# Fitting a nanobody to a bacterial cytotoxin

The site on this bacterial cytotoxin posed a familiar chemical problem. Oily side chains lay among charged ones, across helices and a short strand, so a binder had to cover the first kind without leaving the second cut off from both water and a partner.

The target's sequence was: MPKIEFSEHFLKLYDRLPAVIQDKVRKQIRLLAENPHHPSLQTKPIQGARGIYEARVDQNYRMTYERREDDTLLLRVVAQHDQAIKNP

The binder, a nanobody, began as: QVQLVESGGGMVQPGGSLRLSCAASGFTFSKYFMSWVRRAPGKGPEWVSDIMNRGRFTWYADSVKGRFTISRDNAKNTLYLQMNSLKPEDTALYYCARLAEGGLVVIDHWGQGTQVTVSS

Predicted structure:
């Protein structure tokens, strides 16, 4: 089972999200912990950022995570799509 | 030895409130995500709510969202469930559960449960 950790940057970004997006992020974090391949997550690697993946929050928002060698998933960024991919 | 001891259950009328507590011992409470799970008569376990080890993130089943609030006090090694606007459908044995280290999915320890009965 993957362990889930949160960077301080992720927590800061999460705190600034609208409440409805925060609810969706919490749901997607749980799905990620249960099965990273769950269809609603649409997980995929981010090109140019070795070991970093994106997951879908909704149409406009994404979160990024790093898969570490010990199977820990470190959540890094949550933001609107272009911002999340530009600085994952 | 890991111990989880629930309390605070009882009988209440529809629309009433109860606060459940779970005293944890035998492990570093602040390292673990925690969960409430309930079992209604004649039914299998139903997940109710989870909380992150530091309390920052919480999760709720749709059936309780807006009515129940999970919380924890890591200094007192205690998990809580505040239940408001109770319905007869909430009648169940409520279990405090520890999630396996670092995870949100696998429960590795259970309490004995505390009974909640909601009836008019």
């Amino acid at each position: 089972m993957p362990k889930i950790e949160f960077s301080e940057h992720f927590l800061k970004l999460y705190d600034r999200l609208p409440a409805v997006i925060q609810d969706k992020v919490r749901k997607q974090i749980r799905l990620l912990a249960e099965n990273p391949h769950h269809p609603s997550l649409q997980t995929k690697p981010i090109q140019g950022a070795r070991g970093i993946y994106e997951a879908r929050v909704d149409q406009n928002y994404r979160m990024t995570y790093e898969r570490r060698e010990d199977d820990t998933l470190l959540l890094r960024v949550v933001a609107q799509h272009d911002q999340a991919i530009k600085n994952p | 030895q890991v111990q989880l001891v629930e309390s605070g259950g009882g009988m209440v009328q529809p629309g009433g409130s109860l606060r459940l507590s779970c005293a944890a011992s035998g492990f570093t409470f602040s390292k673990y995500f925690m969960s409430w799970v309930r079992r209604a008569p004649g039914k299998g376990p139903e997940w109710v709510s989870d909380i992150m080890n530091r309390g920052r993130f919480t999760w709720y089943a749709d059936s309780v969202k807006g009515r129940f609030t999970i919380s924890r006090d890591n200094a007192k090694n205690t998990l809580y469930l505040q239940m408001n606007s109770l319905k007869p459908e909430d009648t169940a044995l409520y279990y405090c559960a520890r999630l396996a280290e670092g995870g949100l999915v696998v429960i590795d320890h259970w309490g004995q449960g505390t009974q909640v009965t909601v009836s008019s």

Residues were numbered sequentially along each chain, with no antibody numbering scheme. Every structure and every change in binding was a computer prediction, and none was measured.

In the starting model, the binder's CDR2 loop lay against the target's Phe6 and the helical surface from Leu11 to Arg30. CDR3 met the target's N-terminal residues, along with its Ala33 and Glu34. Each candidate was made from the best design so far and compared with it.

## Histidine in place of Trp59

Introduced into the starting design, histidine in place of Trp59 produced a predicted loss in binding. This CDR2 tryptophan had rested against the target's helical Arg26, Ile29 and Arg30, and hydrogen-bonded to the backbone of Arg26. The smaller, more polar ring probably covered that surface less well, although the candidate could not be placed reliably on the target.

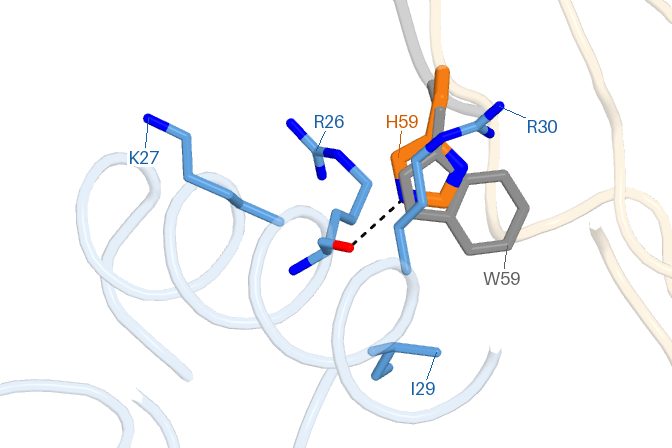
Histidine (orange) in place of the binder's Trp59 (gray), with the target's Arg26, Ile29 and Arg30 in blue. Dashes in these pictures mark polar contacts in a single prediction; the discussion ignores those that don't recur across predictions.

## Leucine in place of Trp59, isoleucine in place of Val106

With leucine in place of Trp59 and isoleucine in place of Val106, the modelled association seemed to deteriorate. Leucine kept an oily side chain but could not supply tryptophan's hydrogen bond, while isoleucine enlarged a CDR3 residue that had touched the target's Met1. No trustworthy structure emerged, and neither mutation could be blamed alone.

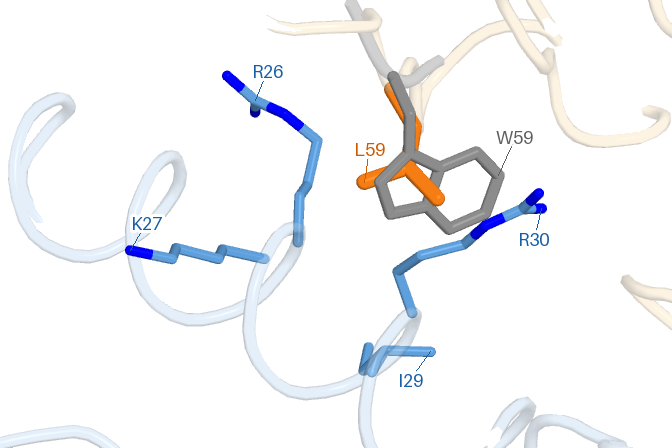
Leucine in place of the binder's Trp59, beside the target's Arg26, Ile29 and Arg30.

## Tyrosine in place of Trp59

For tyrosine in place of Trp59, the prediction came back worse. Tyrosine offered both an aromatic ring and a hydrogen-bond donor, yet the binding geometry was again uncertain. Taken together, these candidates suggested that the target's helix suited the particular breadth and shape of an indole ring, and Trp59 stayed.

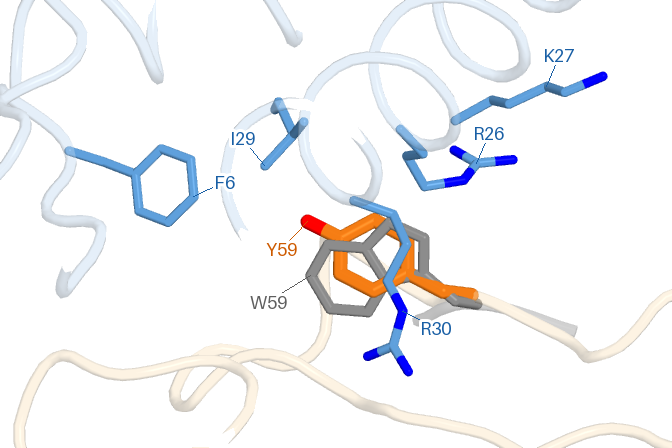
Tyrosine in place of the binder's Trp59, with the target's Phe6, Arg26, Ile29 and Arg30.

## Isoleucine in place of Phe33, methionine in place of Gly102

The binder next received isoleucine in place of Phe33 and methionine in place of Gly102, and the computed outcome was a decline. Phe33, in CDR1, had only grazed the target's Ile4, whereas Gly102, in CDR3, had joined that strand residue through a backbone-to-backbone hydrogen bond. Methionine may have crowded this close approach, but with paired mutations and no dependable model, the cause remained open.

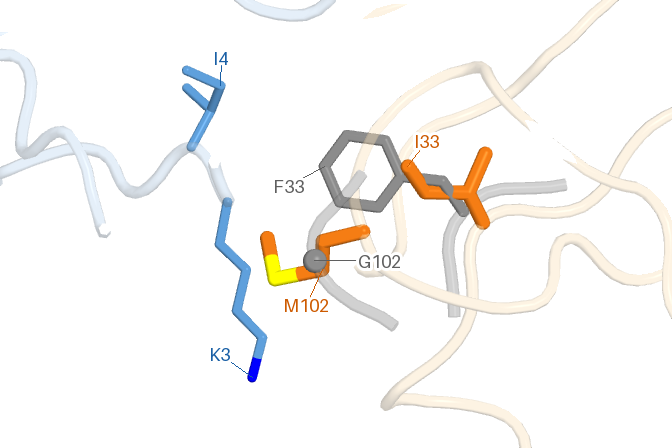
Methionine in place of the binder's Gly102 and isoleucine in place of its Phe33, near the target's Lys3 and Ile4.

## Tyrosine in place of Gly103

Introduced into the still unchanged starting design, tyrosine in place of Gly103 produced a predicted gain in binding. The glycine had made no lasting contact, but the new ring lay against the target's Pro2 and Lys3, and the binder's neighboring Leu104 reached the target's Ile29. A proline ring and a lysine's hydrocarbon stem plausibly made good partners for an aromatic face. This candidate became the best design so far.

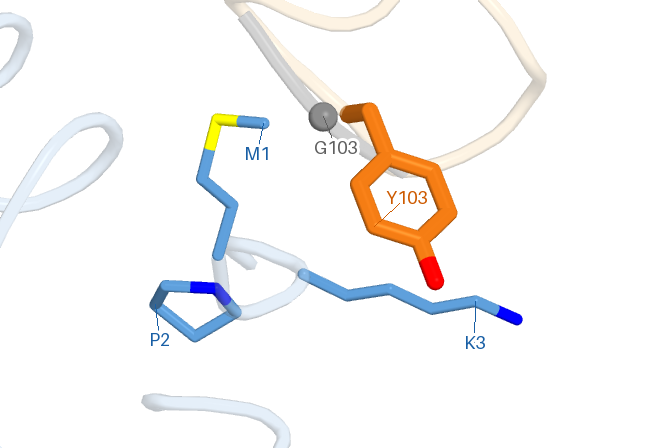
Tyrosine in place of the binder's Gly103, with the target's Met1, Pro2 and Lys3.

## Isoleucine in place of Phe57

With isoleucine in place of Phe57, the modelled association seemed to improve greatly. In the best design so far, this CDR2 phenylalanine had touched the target's Phe6, Leu11 and Tyr14. Isoleucine kept those partners and added the target's Arg26. Salt bridges also appeared from the binder's Arg56 to the target's Glu8, and from the binder's framework Lys65 to the target's Asp23.

The compact, branched side chain may have let the surrounding surface settle into a better fit. Ile57 was carried forward with Tyr103.

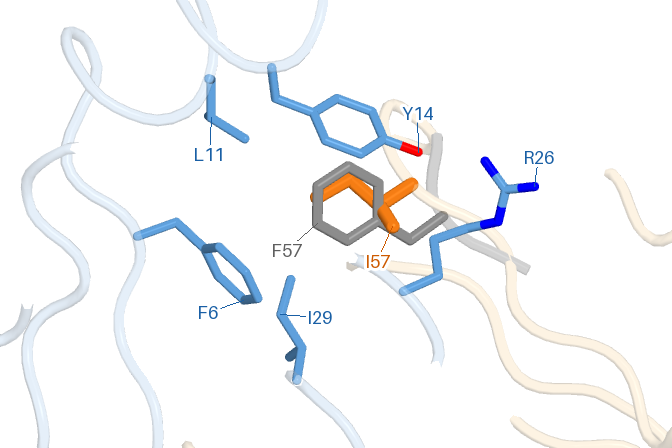
Isoleucine in place of the binder's Phe57, among the target's Phe6, Leu11, Tyr14 and Arg26.

## Glutamine in place of Glu101

For glutamine in place of Glu101, the prediction showed no real difference. Either CDR3 side chain merely brushed the target's Lys3, so the negative charge had apparently contributed little, despite the lysine nearby. Glu101 was retained.

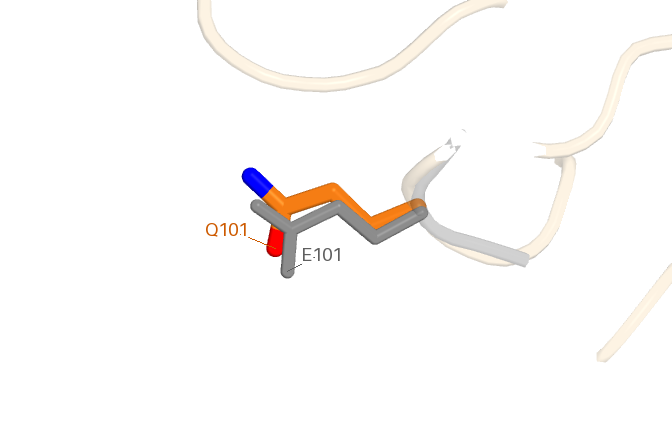
Glutamine in place of the binder's Glu101, with no target residue near enough to be drawn.

## Alanine in place of Gly102

The binder was given alanine in place of Gly102, and the outcome for predicted binding was a steep decline. The backbone hydrogen bond to the target's Ile4 survived, and alanine even added contact with the target's Lys3, so the contacts did not explain the loss. Perhaps the loop needed a conformation or a closeness that only glycine allowed easily. The glycine stayed.

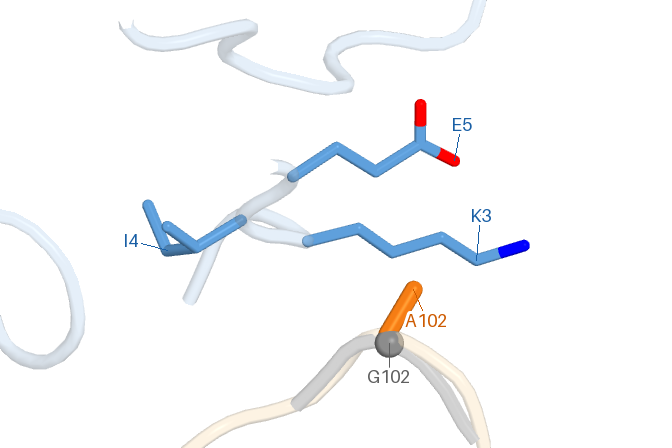
Alanine in place of the binder's Gly102, alongside the target's Lys3, Ile4 and Glu5.

## Asparagine in place of Arg56

Introduced into the best design so far, asparagine in place of Arg56 produced a loss in computed binding. The CDR2 arginine had formed salt bridges with the target's Glu8 and Asp15 while lying along Leu11 between them. Asparagine only skimmed the target's Leu11 and Tyr14. It presumably lacked both the reach and the charge for this helix face, and was dropped.

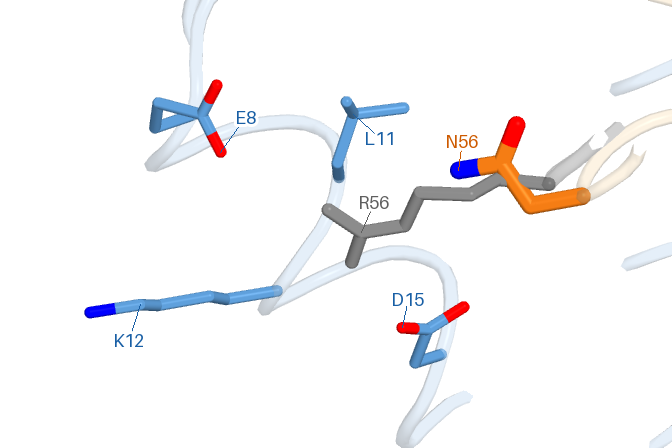
Asparagine in place of the binder's Arg56, with the target's Glu8, Leu11 and Asp15.

## Glutamine in place of Asn53, threonine in place of Arg54

With glutamine in place of Asn53 and threonine in place of Arg54, the predicted association seemed to improve. Position 53 had no stable contact before or after, and threonine gave up the arginine's salt bridge to the target's Glu8. Away from these CDR2 positions, the binder's Leu104 gained contact with the target's Arg30. The local contacts offered no explanation, and neither mutation could take sole credit. Both were carried forward.

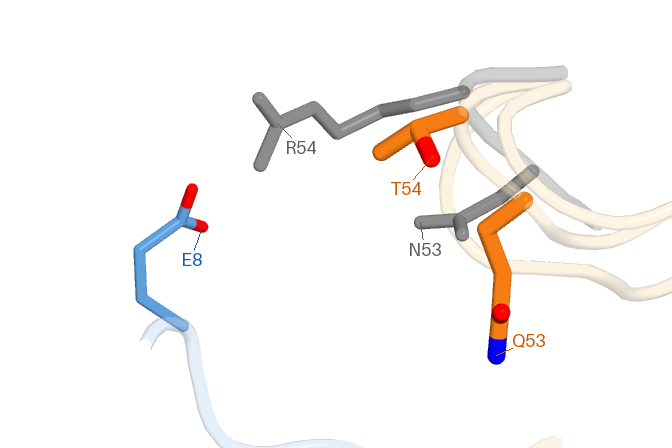
Threonine in place of the binder's Arg54 and glutamine in place of its Asn53, with the target's Glu8.

## Tryptophan in place of Leu104

For tryptophan in place of Leu104, the computed verdict was far worse. Leucine had sat against the target's Arg30 and Ala33, and tryptophan extended that contact to Ile29. However, the binder's Trp59 and Val105 both lost their packing against the target's Arg30. The large ring seemed to have made room for itself at its neighbors' expense, and it was set aside.

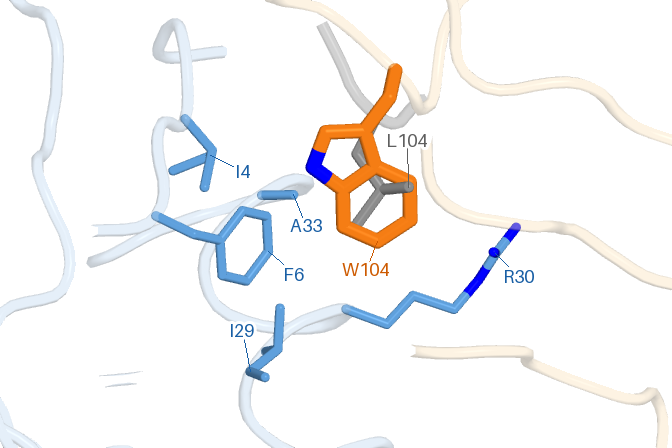
Tryptophan in place of the binder's Leu104, with the target's Ile29, Arg30 and Ala33.

## Glycine in place of Tyr103, phenylalanine in place of Leu104

The next candidate carried glycine in place of Tyr103 and phenylalanine in place of Leu104, and the result was a sharp decline in modelled binding. Position 103 let go of the target's Pro2 and Lys3. Phenylalanine touched the target's Ile4, Ile29 and Ala33 but left Arg30, as did the binder's Trp59 and Val105. This comparison alone could not divide the loss between the mutations, and neither was kept.

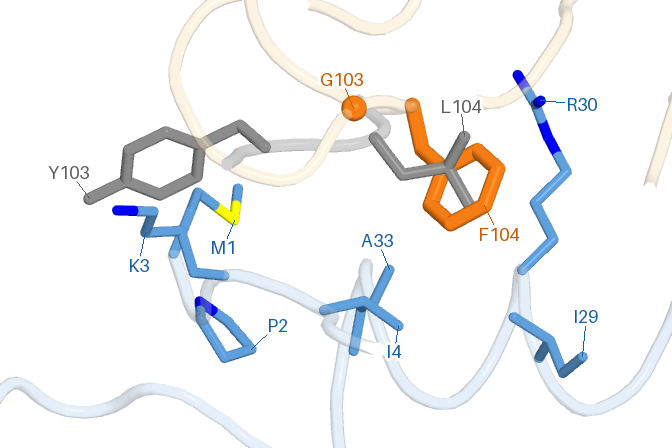
Phenylalanine in place of the binder's Leu104 and glycine in place of its Tyr103, with the target's Pro2, Lys3, Ile4, Ile29, Arg30 and Ala33.

## Glycine in place of Tyr103

Introduced by itself into the best design so far, glycine in place of Tyr103 produced a large predicted loss in binding. Packing against the target's Pro2 and Lys3 dwindled to a faint touch on Pro2. The binder's Trp59 also parted from the target's Phe6, and the binder's Val105 from the target's Arg30. The tyrosine, which was retained, thus appeared to steady the interface beyond its own patch.

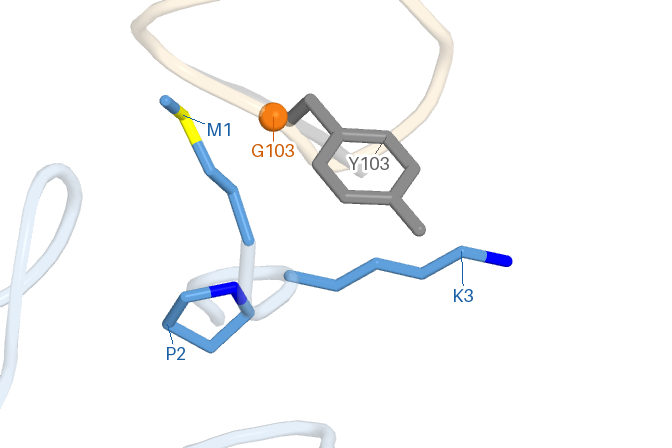
Glycine in place of the binder's Tyr103, near the target's Met1, Pro2 and Lys3.

## Phenylalanine in place of Leu104

With only phenylalanine in place of Leu104, the computed association seemed to deteriorate severely. The ring kept leucine's partners, the target's Arg30 and Ala33, but the binder's Trp59 and Val105 again lost contact with that arginine. The echo of the tryptophan result suggested that aromatic bulk here disturbed the shared packing, and Leu104 stayed.

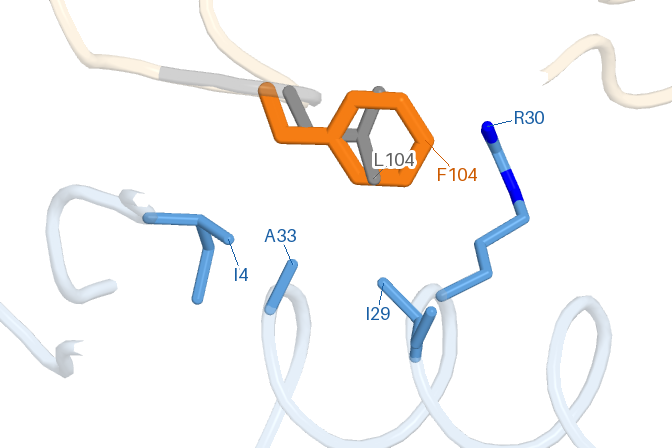
Phenylalanine in place of the binder's Leu104, beside the target's Ile4, Ile29, Arg30 and Ala33.

## Isoleucine in place of Phe33, leucine in place of Ile57

For isoleucine in place of Phe33 together with leucine in place of Ile57, the prediction was much worse. Phe33 had by now come to rest against the target's Phe6, and isoleucine lost that contact. Leucine at 57 held the target's Phe6, Leu11 and Tyr14 but missed Arg26. The binder's Trp59 and Leu104 both left the target's Arg30, with Leu104 picking up the target's Ile29.

The missing ring, the shifted branch point or both could have been responsible. Neither mutation was tested alone, and neither was kept.

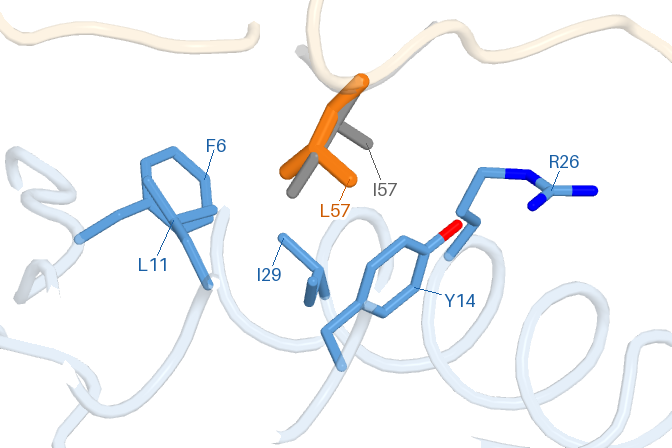
Leucine in place of the binder's Ile57, among the target's Phe6, Leu11, Tyr14 and Arg26.

## Tyrosine in place of Phe33

The binder received tyrosine in place of Phe33, and the outcome for predicted binding was essentially no change. The ring still met the target's Phe6, and its hydroxyl added a hydrogen bond to the backbone of the target's Ile4, while the binder's Leu104 slipped off the target's Arg30. That loss, or the cost of stripping water from the hydroxyl, may have offset the new bond. Phe33 remained.

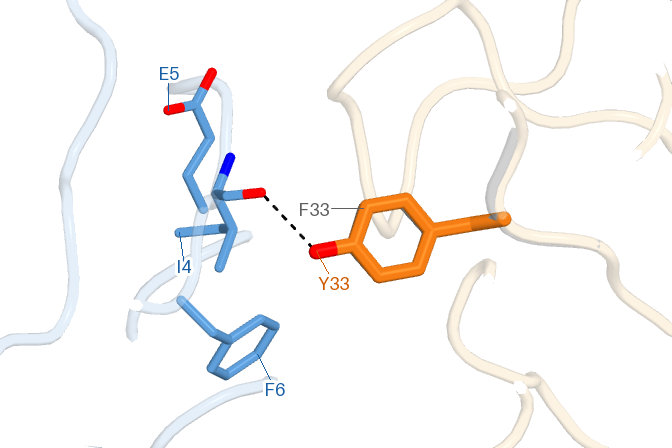
Tyrosine in place of the binder's Phe33, with the target's Ile4, Glu5 and Phe6.

## The resulting design and the target's preferences

The best design overall carried glutamine in place of Asn53, threonine in place of Arg54, isoleucine in place of Phe57 and tyrosine in place of Gly103. It was predicted to bind far better than the start, and its interface was modelled with confidence.

Its sequence was: QVQLVESGGGMVQPGGSLRLSCAASGFTFSKYFMSWVRRAPGKGPEWVSDIMQTGRITWYADSVKGRFTISRDNAKNTLYLQMNSLKPEDTALYYCARLAEGYLVVIDHWGQGTQVTVSS

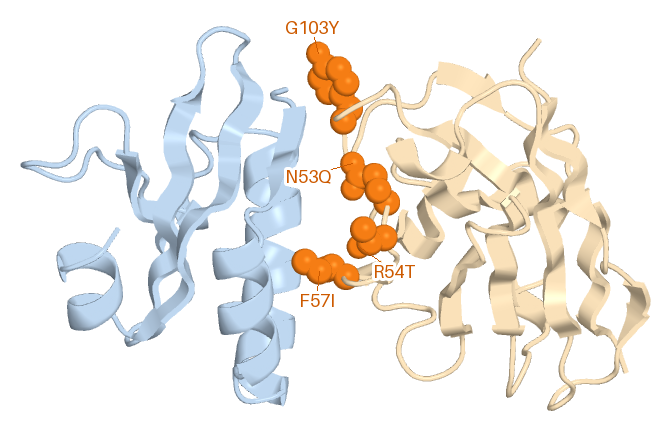
The whole final complex, with the target pale blue, the binder pale orange and the side chains that differ from the start as orange spheres.

In the binder's CDR2, the predictions favored a carefully sized hydrophobic center: tryptophan at 59 against the helix, and isoleucine at 57 with Met52 over the target's Phe6 and Leu11. Either phenylalanine or tyrosine served beside them at CDR1 position 33. Complementary charges ringed that center, with the binder's long Arg56 spanning the target's Glu8 and Asp15. The binder's Asp50 and Lys65 paired with the target's Arg30 and Asp23, respectively, although neither was varied.

In CDR3, the predictions favored glycine at 102 against the target's strand, tyrosine at 103 over the target's Pro2 and Lys3, and leucine at 104, with the valines at 105 and 106 covering the target's Met1. They argued against smaller substitutes for Trp59, a short neutral residue at 56, even a methyl group at 102, and removal of the ring at 103. They also disfavored aromatic rings at 104, which found contacts of their own while their neighbors lost touch with the target's Arg30.